How can an antibody grip a surface where charged side chains, which are costly to strip of water, lie among nonpolar ones? This is the problem posed by our site on a KilA-N domain-containing protein from Enterobacteriaceae, where helices, strands and loops mix lysine, arginine and glutamate with tryptophan, valine and isoleucine.

The target sequence is: MNIQHKHSGHIITIVDHSFKANESGMWNLTEIWKVLGLTRSKAPSEWRTKDAKRLTDTQKMRVEKVGIESTTYADKQATLKYAGWVSPEFEDMVYAAFESILEMPEVAT

The starting binder, an antibody Fv, is: VH: EVQLVQSGAEVKKPGESLKISCKGSGYDITDYDLGWVRQMPGKGLEWMGDIDAFINLITYSEKFKVQVTISADKSISTAYLQWSSLKASDTAMYYCARRIRPYWDPTDNDDEYWGQGTLVTVSS VL: DIVMTQTPLSLSVTPGQPASISCRSSQSVVNRNGYTYLHWYLQKPGQSPQLLIYKVSNRASGVPDRFSGSGSGTDFTLKISRVEAEDVGVYYCSQENPKSLTFGQGTKVEIK

Predicted starting complex, target first:
């Protein structure tokens, strides 16, 4: 019996780049950061605000780390919070990408 | 402002256990990795390992990973270095250090802070 | 393991004269993320180490501009343009990459 998470496999498109959520309904923020060419100071691993701590504590965001290299996975809420930490303009782009999912309904879980 | 205060000097015998501490103040210890460094008498610096208290992840140097345990208690902003059975060769100064973040660029005003050191003497 | 080799191991300098310390790594220390985590430390007599230079060439807070760092790949240099009495101590280079943080063996700097 397979249980799908709400956003499992869902795709958001940001600046003509597509990003697919994993089976847990999470997007790879590190991939988004790399592919979109965001500055080094905006790497997800540099995001250690109270919001980032809370989102990790509540399992809306998860970090896999080997030494100084890390990968950050995030659900919709944490992805939007990360985008807002990067800039207001980037937050608007990511929000619009998520709004496009809502206009194209998927199989409900 | 930012301070790392280590526990006091220890005089121990071989085979005894020991846990030394590093208390951080002036910052949230989940914001920075904290490392342990050994300096044997008259010798250079050796990295032992780091702890990322944000995700509770410990990275050990291969040399030290079976010799010591690194841990932290976030509720009291304290990191620990621990031996289950000391050897005479463990006689050294031990430092803790708050590590600079990996992606901070030259325009960031970042710094690295070190504790005062804990002298551990292991002798029969 | 990446071995960091410093030269010289000991340096005696007349006050006001320049000093230069070399640090060479056994393999490239440029990280895949594009940063080079090559740092320089000073341990003054009886004190904890202090960060002088981080990521090759960036001076840490409060470090005088007579200290400068340079280099790339495997070869790095710390320069002191005019050595002062307060600069006495042991200088260490270090590198940091996944699962590896290593120090050079140290360079003792003394005033002649």
């Amino acid at each position: 019996m397979n249980i799908q998470h709400k956003h499992s496999g869902h795709i958001i498109t940001i600046v003509d780049h597509s990003f697919k959520a994993n089976e847990s309904g999470m997007w790879n923020l590190t991939e988004i950061w790399k592919v979109l060419g965001l500055t080094r100071s905006k790497a997800p691993s540099e995001w250690r605000t109270k919001d980032a701590k809370r989102l990790t504590d509540t399992q809306k965001m998860r970090v896999e780390k080997v030494g100084i290299e890390s990968t950050t996975y995030a659900d919709k809420q944490a992805t939007l919070k990360y985008a807002g930490w990067v800039s207001p303009e980037f937050e608007d782009m990511v929000y619009a990408a998520f709004e496009s999912i809502l206009e194209m309904p998927e199989v409900a879980t | 402002e930012v301070q790392l205060v280590q526990s006091g000097a220890e005089v121990k015998k071989p085979g005894e256990s020991l846990k030394i501490s590093c208390k951080g103040s002036g910052y949230d210890i989940t914001d920075y990795d904290l490392g342990w460094v050994r300096q044997m008498p008259g010798k250079g610096l050796e990295w032992m390992g780091d702890i990322d208290a944000f995700i509770n992840l410990i990275t050990y140097s291969e040399k030290f990973k079976v010799q010591v345990t690194i841990s932290a208690d976030k509720s009291i902003s304290t990191a620990y270095l621990q031996w289950s059975s000391l050897k005479a060769s463990d006689t050294a100064m031990y430092y803790c250090a708050r590590r600079i973040r990996p992606y901070w660029d030259p325009t960031d005003n970042d710094d690295e802070y070190w504790g005062q050191g804990t002298l551990v003497t292991v002798s029969s | 393991d990446i071995v960091m080799t410093q030269t010289p191991l000991s340096l005696s300098v007349t006050p006001g004269q320049p000093a230069s310390i070399s640090c060479r790594s056994s393999q490239s220390v440029v990280n895949r993320n594009g940063y080079t985590y090559l740092h320089w430390y000073l341990q003054k007599p009886g004190q904890s180490p202090q960060l002088l230079i981080y990521k090759v060439s960036n001076r840490a807070s409060g470090v005088p501009d007579r200290f400068s760092g340079s280099g790339s790949g495997t070869d790095f240099t710390l320069k002191i343009s005019r050595v002062e009495a307060e600069d006495v101590g042991v200088y260490y280079c270090s590198q940091e990459n996944p699962k590896s943080l290593t120090f050079g063996q140290g360079t003792k700097v003394e005033i002649k």

Every structure and binding outcome here comes from computational prediction, not from measurement. Residues are numbered sequentially along each chain, not by an antibody convention. Each step is compared with the parent sequence, meaning the best design so far.

In step 1, if we change heavy-chain Ile55 to Lys in CDR-H2 and light-chain Asn31 to Lys in CDR-L1, binding is likely to be poorer. Both substitutions add positive charge, but neither the starting binder nor the variant can be placed reliably on the target, so contacts cannot explain the loss. The parent sequence stays.

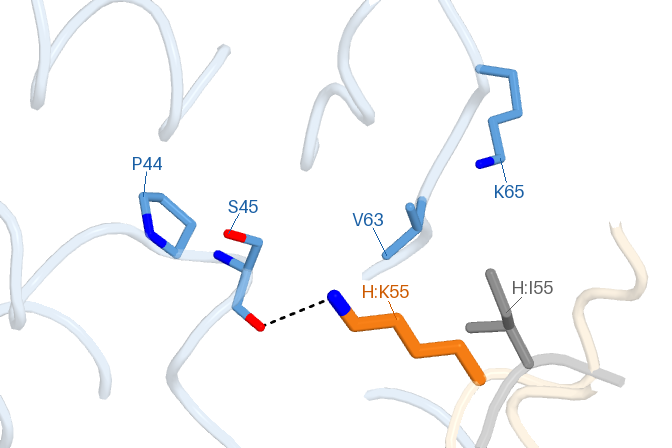
Heavy-chain Ile55 to Lys is shown with target Pro44, Ser45, Val63 and Lys65, with the old side chain gray, the new one orange and target residues blue. In every panel, a dashed line is a polar contact in that particular model; a bond that most other predictions lack is treated as absent in the text.

Step 2 changes heavy-chain Tyr32 to Pro in CDR-H1, which is predicted to make the Fv bind worse. Proline removes an aromatic ring and restricts the backbone, but with the docking still uncertain, we cannot say whether either matters. We discard it.

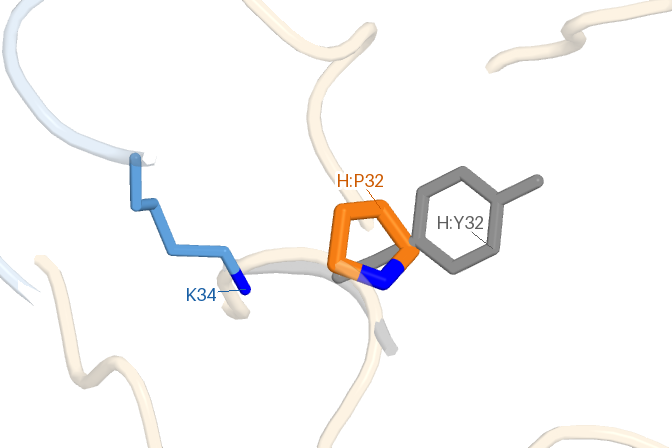
Heavy-chain Tyr32 to Pro is shown with target Lys34, the old binder overlaid on the new pose.

Bearing heavy-chain Tyr32 to Val and, in CDR-H3, heavy-chain Pro102 to Gly, the binder of step 3 is expected to bind less strongly. Valine is smaller than tyrosine, and glycine loosens a loop. Again there is no dependable complex to interpret, and neither substitution is kept.

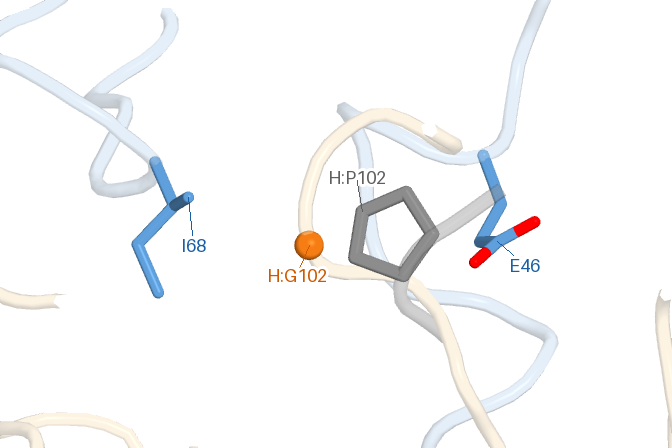
Heavy-chain Pro102 to Gly is shown with target Glu46 and Ile68.

In step 4, if we change light-chain Asn33 to Ser in CDR-L1, binding is likely to be far better. The Fv now takes a well-defined position, with Ser33 hydrogen-bonding to target Lys34 and Glu69. A hydroxyl can both accept from lysine and donate to glutamate. An amide can too, so serine's shorter reach may be what suits this spot. The variant becomes the parent sequence.

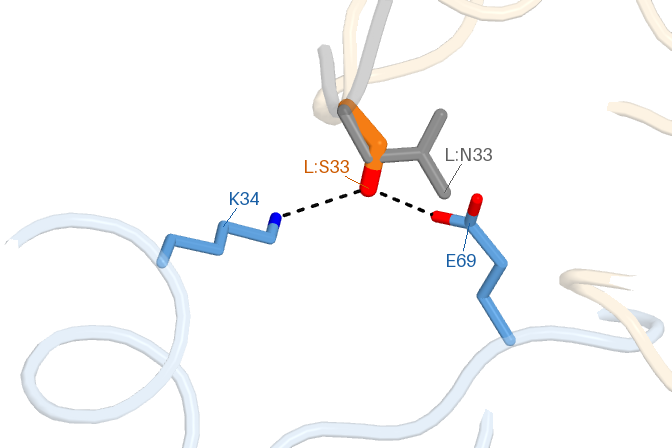
Light-chain Asn33 to Ser is shown with target Lys34 and Glu69, the old binder overlaid on the new pose.

Step 5 changes light-chain Arg32 to Lys, which leaves predicted binding about the same. The arginine hydrogen-bonds to target Thr71, whereas lysine finds no lasting partner. Elsewhere, heavy-chain Arg101 comes close to the similarly charged target Arg48. The Thr71 bond seems to contribute little, and the parent sequence is unchanged.

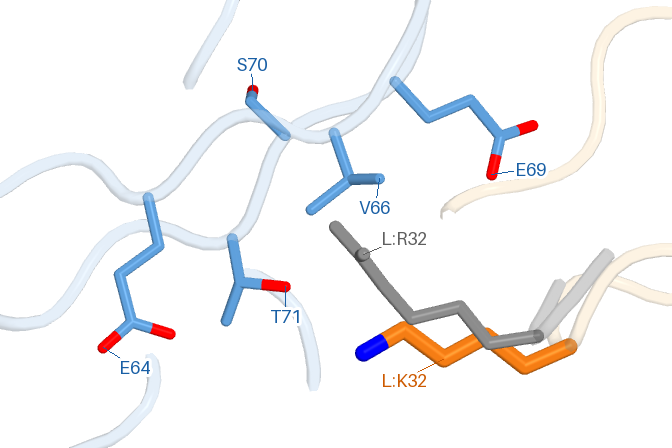
Light-chain Arg32 to Lys is shown with target Glu69, Ser70 and Thr71.

Bearing light-chain Asn31 to Ser, the binder of step 6 is predicted to bind more strongly. Both side chains hydrogen-bond to target Glu69, and light-chain Pro98 actually loses its packing against target Val66. The contacts do not explain the gain, although a smaller residue may make the same bond with less crowding. We carry Ser31 forward.

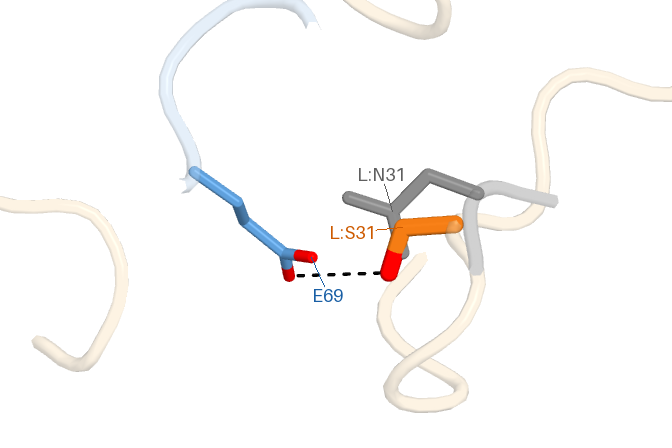
Light-chain Asn31 to Ser is shown with target Glu69.

In step 7, if we change heavy-chain Phe54 to Tyr in CDR-H2 and light-chain Pro98 to Ala in CDR-L3, binding is likely to be poorer. Phe54 lies against target Arg48, Ala52 and Lys53. Tyrosine adds hydrogen bonds to the backbone of target Thr49 and Lys53 but loses contact with Ala52. Ala98 preserves proline's backbone hydrogen bond with target Gly67. The new bonds may not repay the cost of dehydrating a hydroxyl, or alanine may loosen its loop; the paired substitutions cannot tell us which. Both are dropped.

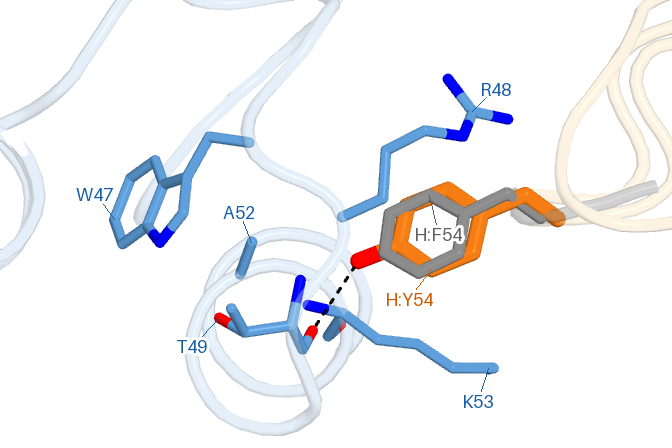
Heavy-chain Phe54 to Tyr is shown with target Arg48, Thr49, Ala52 and Lys53.

Step 8 changes heavy-chain Trp104 to Arg in CDR-H3 and light-chain Leu101 to Trp in CDR-L3, which together make the modelled Fv bind better. Trp104 only grazes target Arg40, while arginine forms a salt bridge with target Glu46. Light-chain position 101 has no persistent target contact before or after. Other heavy-chain contacts shift: Arg99 now rests on target Ile68, Arg101 hydrogen-bonds to the backbone of target Ser45 and lies against target Arg48, and Asp108 loses its salt bridge with target Arg40. The new charge pair is a plausible cause, but the light-chain tryptophan could help indirectly. Both substitutions enter the parent sequence.

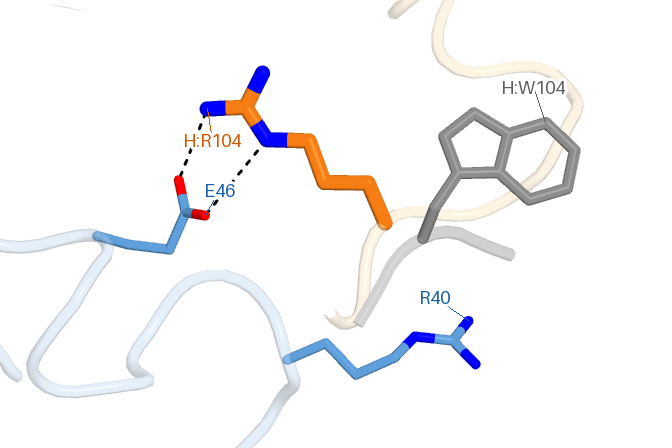
Heavy-chain Trp104 to Arg is shown with target Arg40 and Glu46.

Bearing heavy-chain Asn56 to Asp in CDR-H2, the binder of step 9 is expected to bind with roughly unchanged strength. Asparagine has no stable partner on the target, whereas aspartate forms a salt bridge with target Lys53. The attraction may merely offset the water that each charge gives up. We keep Asn56.

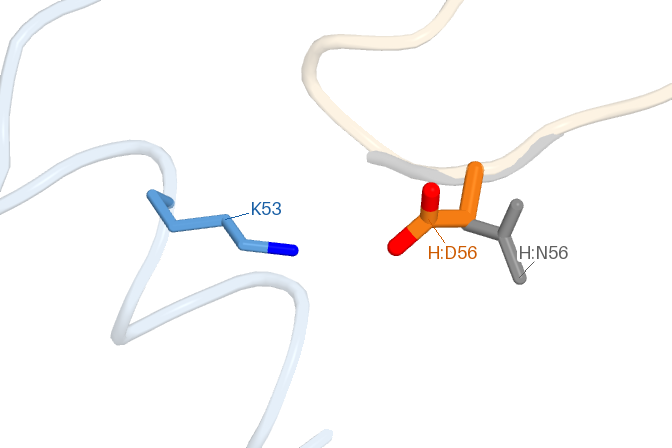
Heavy-chain Asn56 to Asp is shown with target Lys53.

In step 10, if we change light-chain Arg32 to Asp, binding is likely to be comparable. In the present parent sequence, Arg32 hydrogen-bonds through its backbone to target Lys34, which aspartate only brushes. Light-chain Ser33 picks up a bond to that lysine, while heavy-chain Arg101 loses its packing with target Arg48. Since lysine and aspartate are both tolerated, charge seems unimportant at this position. Arg32 stays.

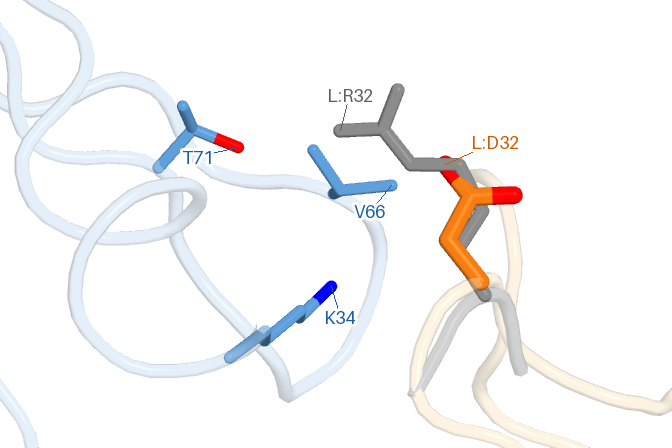
Light-chain Arg32 to Asp is shown with target Lys34, Val66 and Thr71.

Step 11 changes light-chain Ser31 to Tyr, which is predicted to make the Fv bind far worse. Serine's hydrogen bond to target Glu69 gives way to a ring lying against that glutamate and a bond to the backbone of target Val66. Heavy-chain Asp52 gains packing and a salt bridge with target Lys65, but heavy-chain Arg99 and Pro102 lose their packing against target Ile68 and Glu69, respectively. The bulky ring probably shifts the interface, which fits the order of serine, then asparagine, then tyrosine. We retain serine.

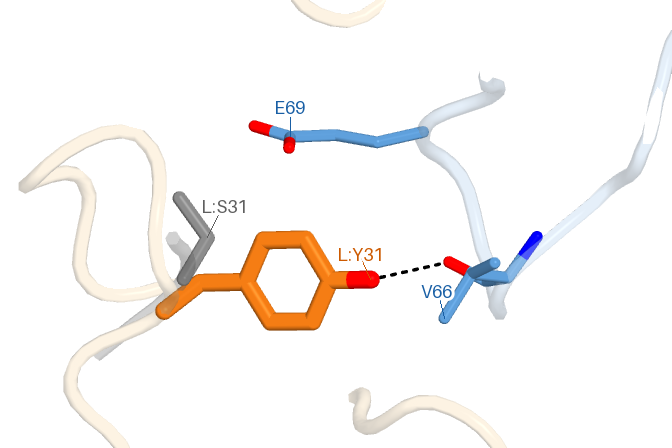
Light-chain Ser31 to Tyr is shown with target Val66 and Glu69.

Bearing heavy-chain Tyr103 to Arg and heavy-chain Asp105 to Asn, both in CDR-H3, the binder of step 12 is expected to bind far less strongly. In the parent sequence, Tyr103 nestles among target Trp33, Arg40, Ala43 and Glu69, and Asp105 forms a salt bridge with that same Arg40. The variant no longer docks reliably. Adding a positive charge near Arg40 while removing its acidic partner is plausibly unfavorable, though we cannot apportion the loss. Neither substitution is kept.

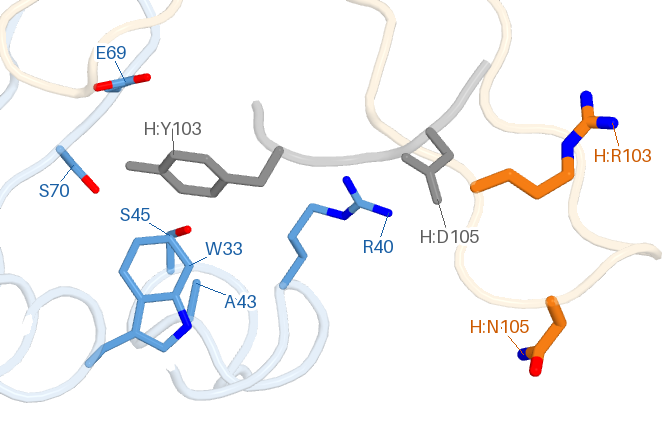
Heavy-chain Tyr103 to Arg and Asp105 to Asn are shown with target Trp33, Arg40, Ala43 and Glu69, the variant overlaid on the earlier pose.

In step 13, if we change heavy-chain Tyr103 to Glu, binding is likely to be poorer. Glutamate still touches target Trp33 and Ala43 and adds a hydrogen bond to target Ser45. However, it gives up the packing against target Arg40 and Glu69 and puts its negative charge near target Glu46. Lost surface and repulsion probably outweigh the new bond, and the parent sequence stays.

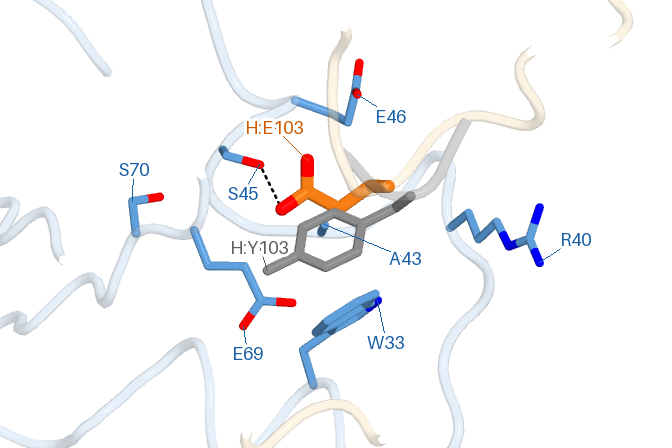
Heavy-chain Tyr103 to Glu is shown with target Trp33, Ala43, Ser45 and Glu46.

Step 14 changes heavy-chain Tyr103 to Asp, which makes the modelled Fv bind far worse. In place of the ring's broad packing, aspartate makes only glancing contact with target Arg40, Ala43 and Ser45. Heavy-chain Arg99 and Arg101 also lose their packing against target Ile68 and Arg48, respectively. Aspartate has glutamate's charge but is shorter, suggesting that filling this space matters. Tyr103 remains.

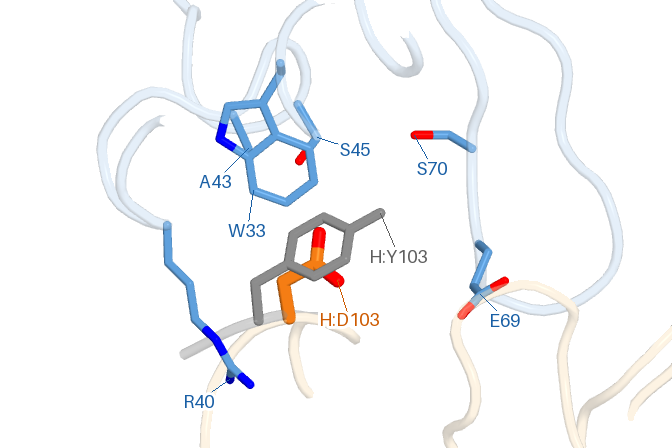
Heavy-chain Tyr103 to Asp is shown with target Trp33, Arg40, Ala43 and Ser45.

The best design is therefore that of step 8, predicted to bind far better than the start. It carries heavy-chain Trp104 to Arg and the light-chain substitutions Asn31 to Ser, Asn33 to Ser and Leu101 to Trp.

Its sequence is: VH: EVQLVQSGAEVKKPGESLKISCKGSGYDITDYDLGWVRQMPGKGLEWMGDIDAFINLITYSEKFKVQVTISADKSISTAYLQWSSLKASDTAMYYCARRIRPYRDPTDNDDEYWGQGTLVTVSS VL: DIVMTQTPLSLSVTPGQPASISCRSSQSVVSRSGYTYLHWYLQKPGQSPQLLIYKVSNRASGVPDRFSGSGSGTDFTLKISRVEAEDVGVYYCSQENPKSWTFGQGTKVEIK

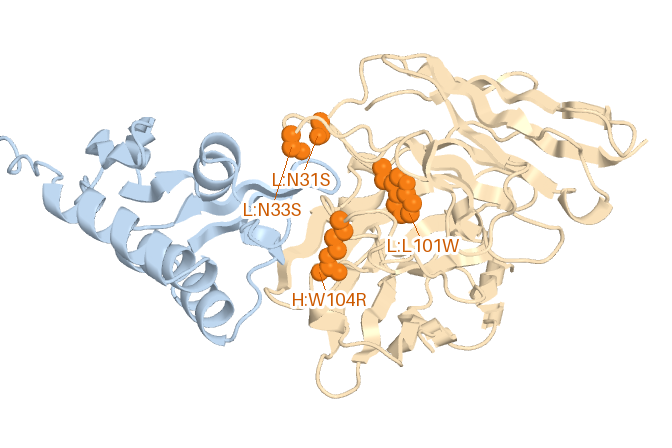
The final complex shows the target in pale blue and the binder in pale orange, with side chains that differ from the start as orange spheres.

What does this target want from a binder? The predictions favor small hydrogen-bonding side chains at light-chain positions 31 and 33, which join light-chain Tyr37 around target Glu69. They favor aromatic packing from heavy-chain Tyr103 beside target Trp33. The preferred model also keeps heavy-chain Phe54 against target Ala52, and the aliphatic heavy-chain Ile55 and Leu57 against target Val63.

Around this packing, the favored design pairs opposite charges. Heavy-chain Asp33, Asp52 and Asp105 meet target Lys65, Arg48 and Arg40, respectively. Heavy-chain Arg101 and Arg104 meet target Glu46, although Arg104 is tested only alongside light-chain Trp101. Changing the charge at light-chain position 32 or heavy-chain position 56 offers little. Above all, the predictions argue against bulk at light-chain position 31 and against trading the ring of heavy-chain Tyr103 for a charged side chain.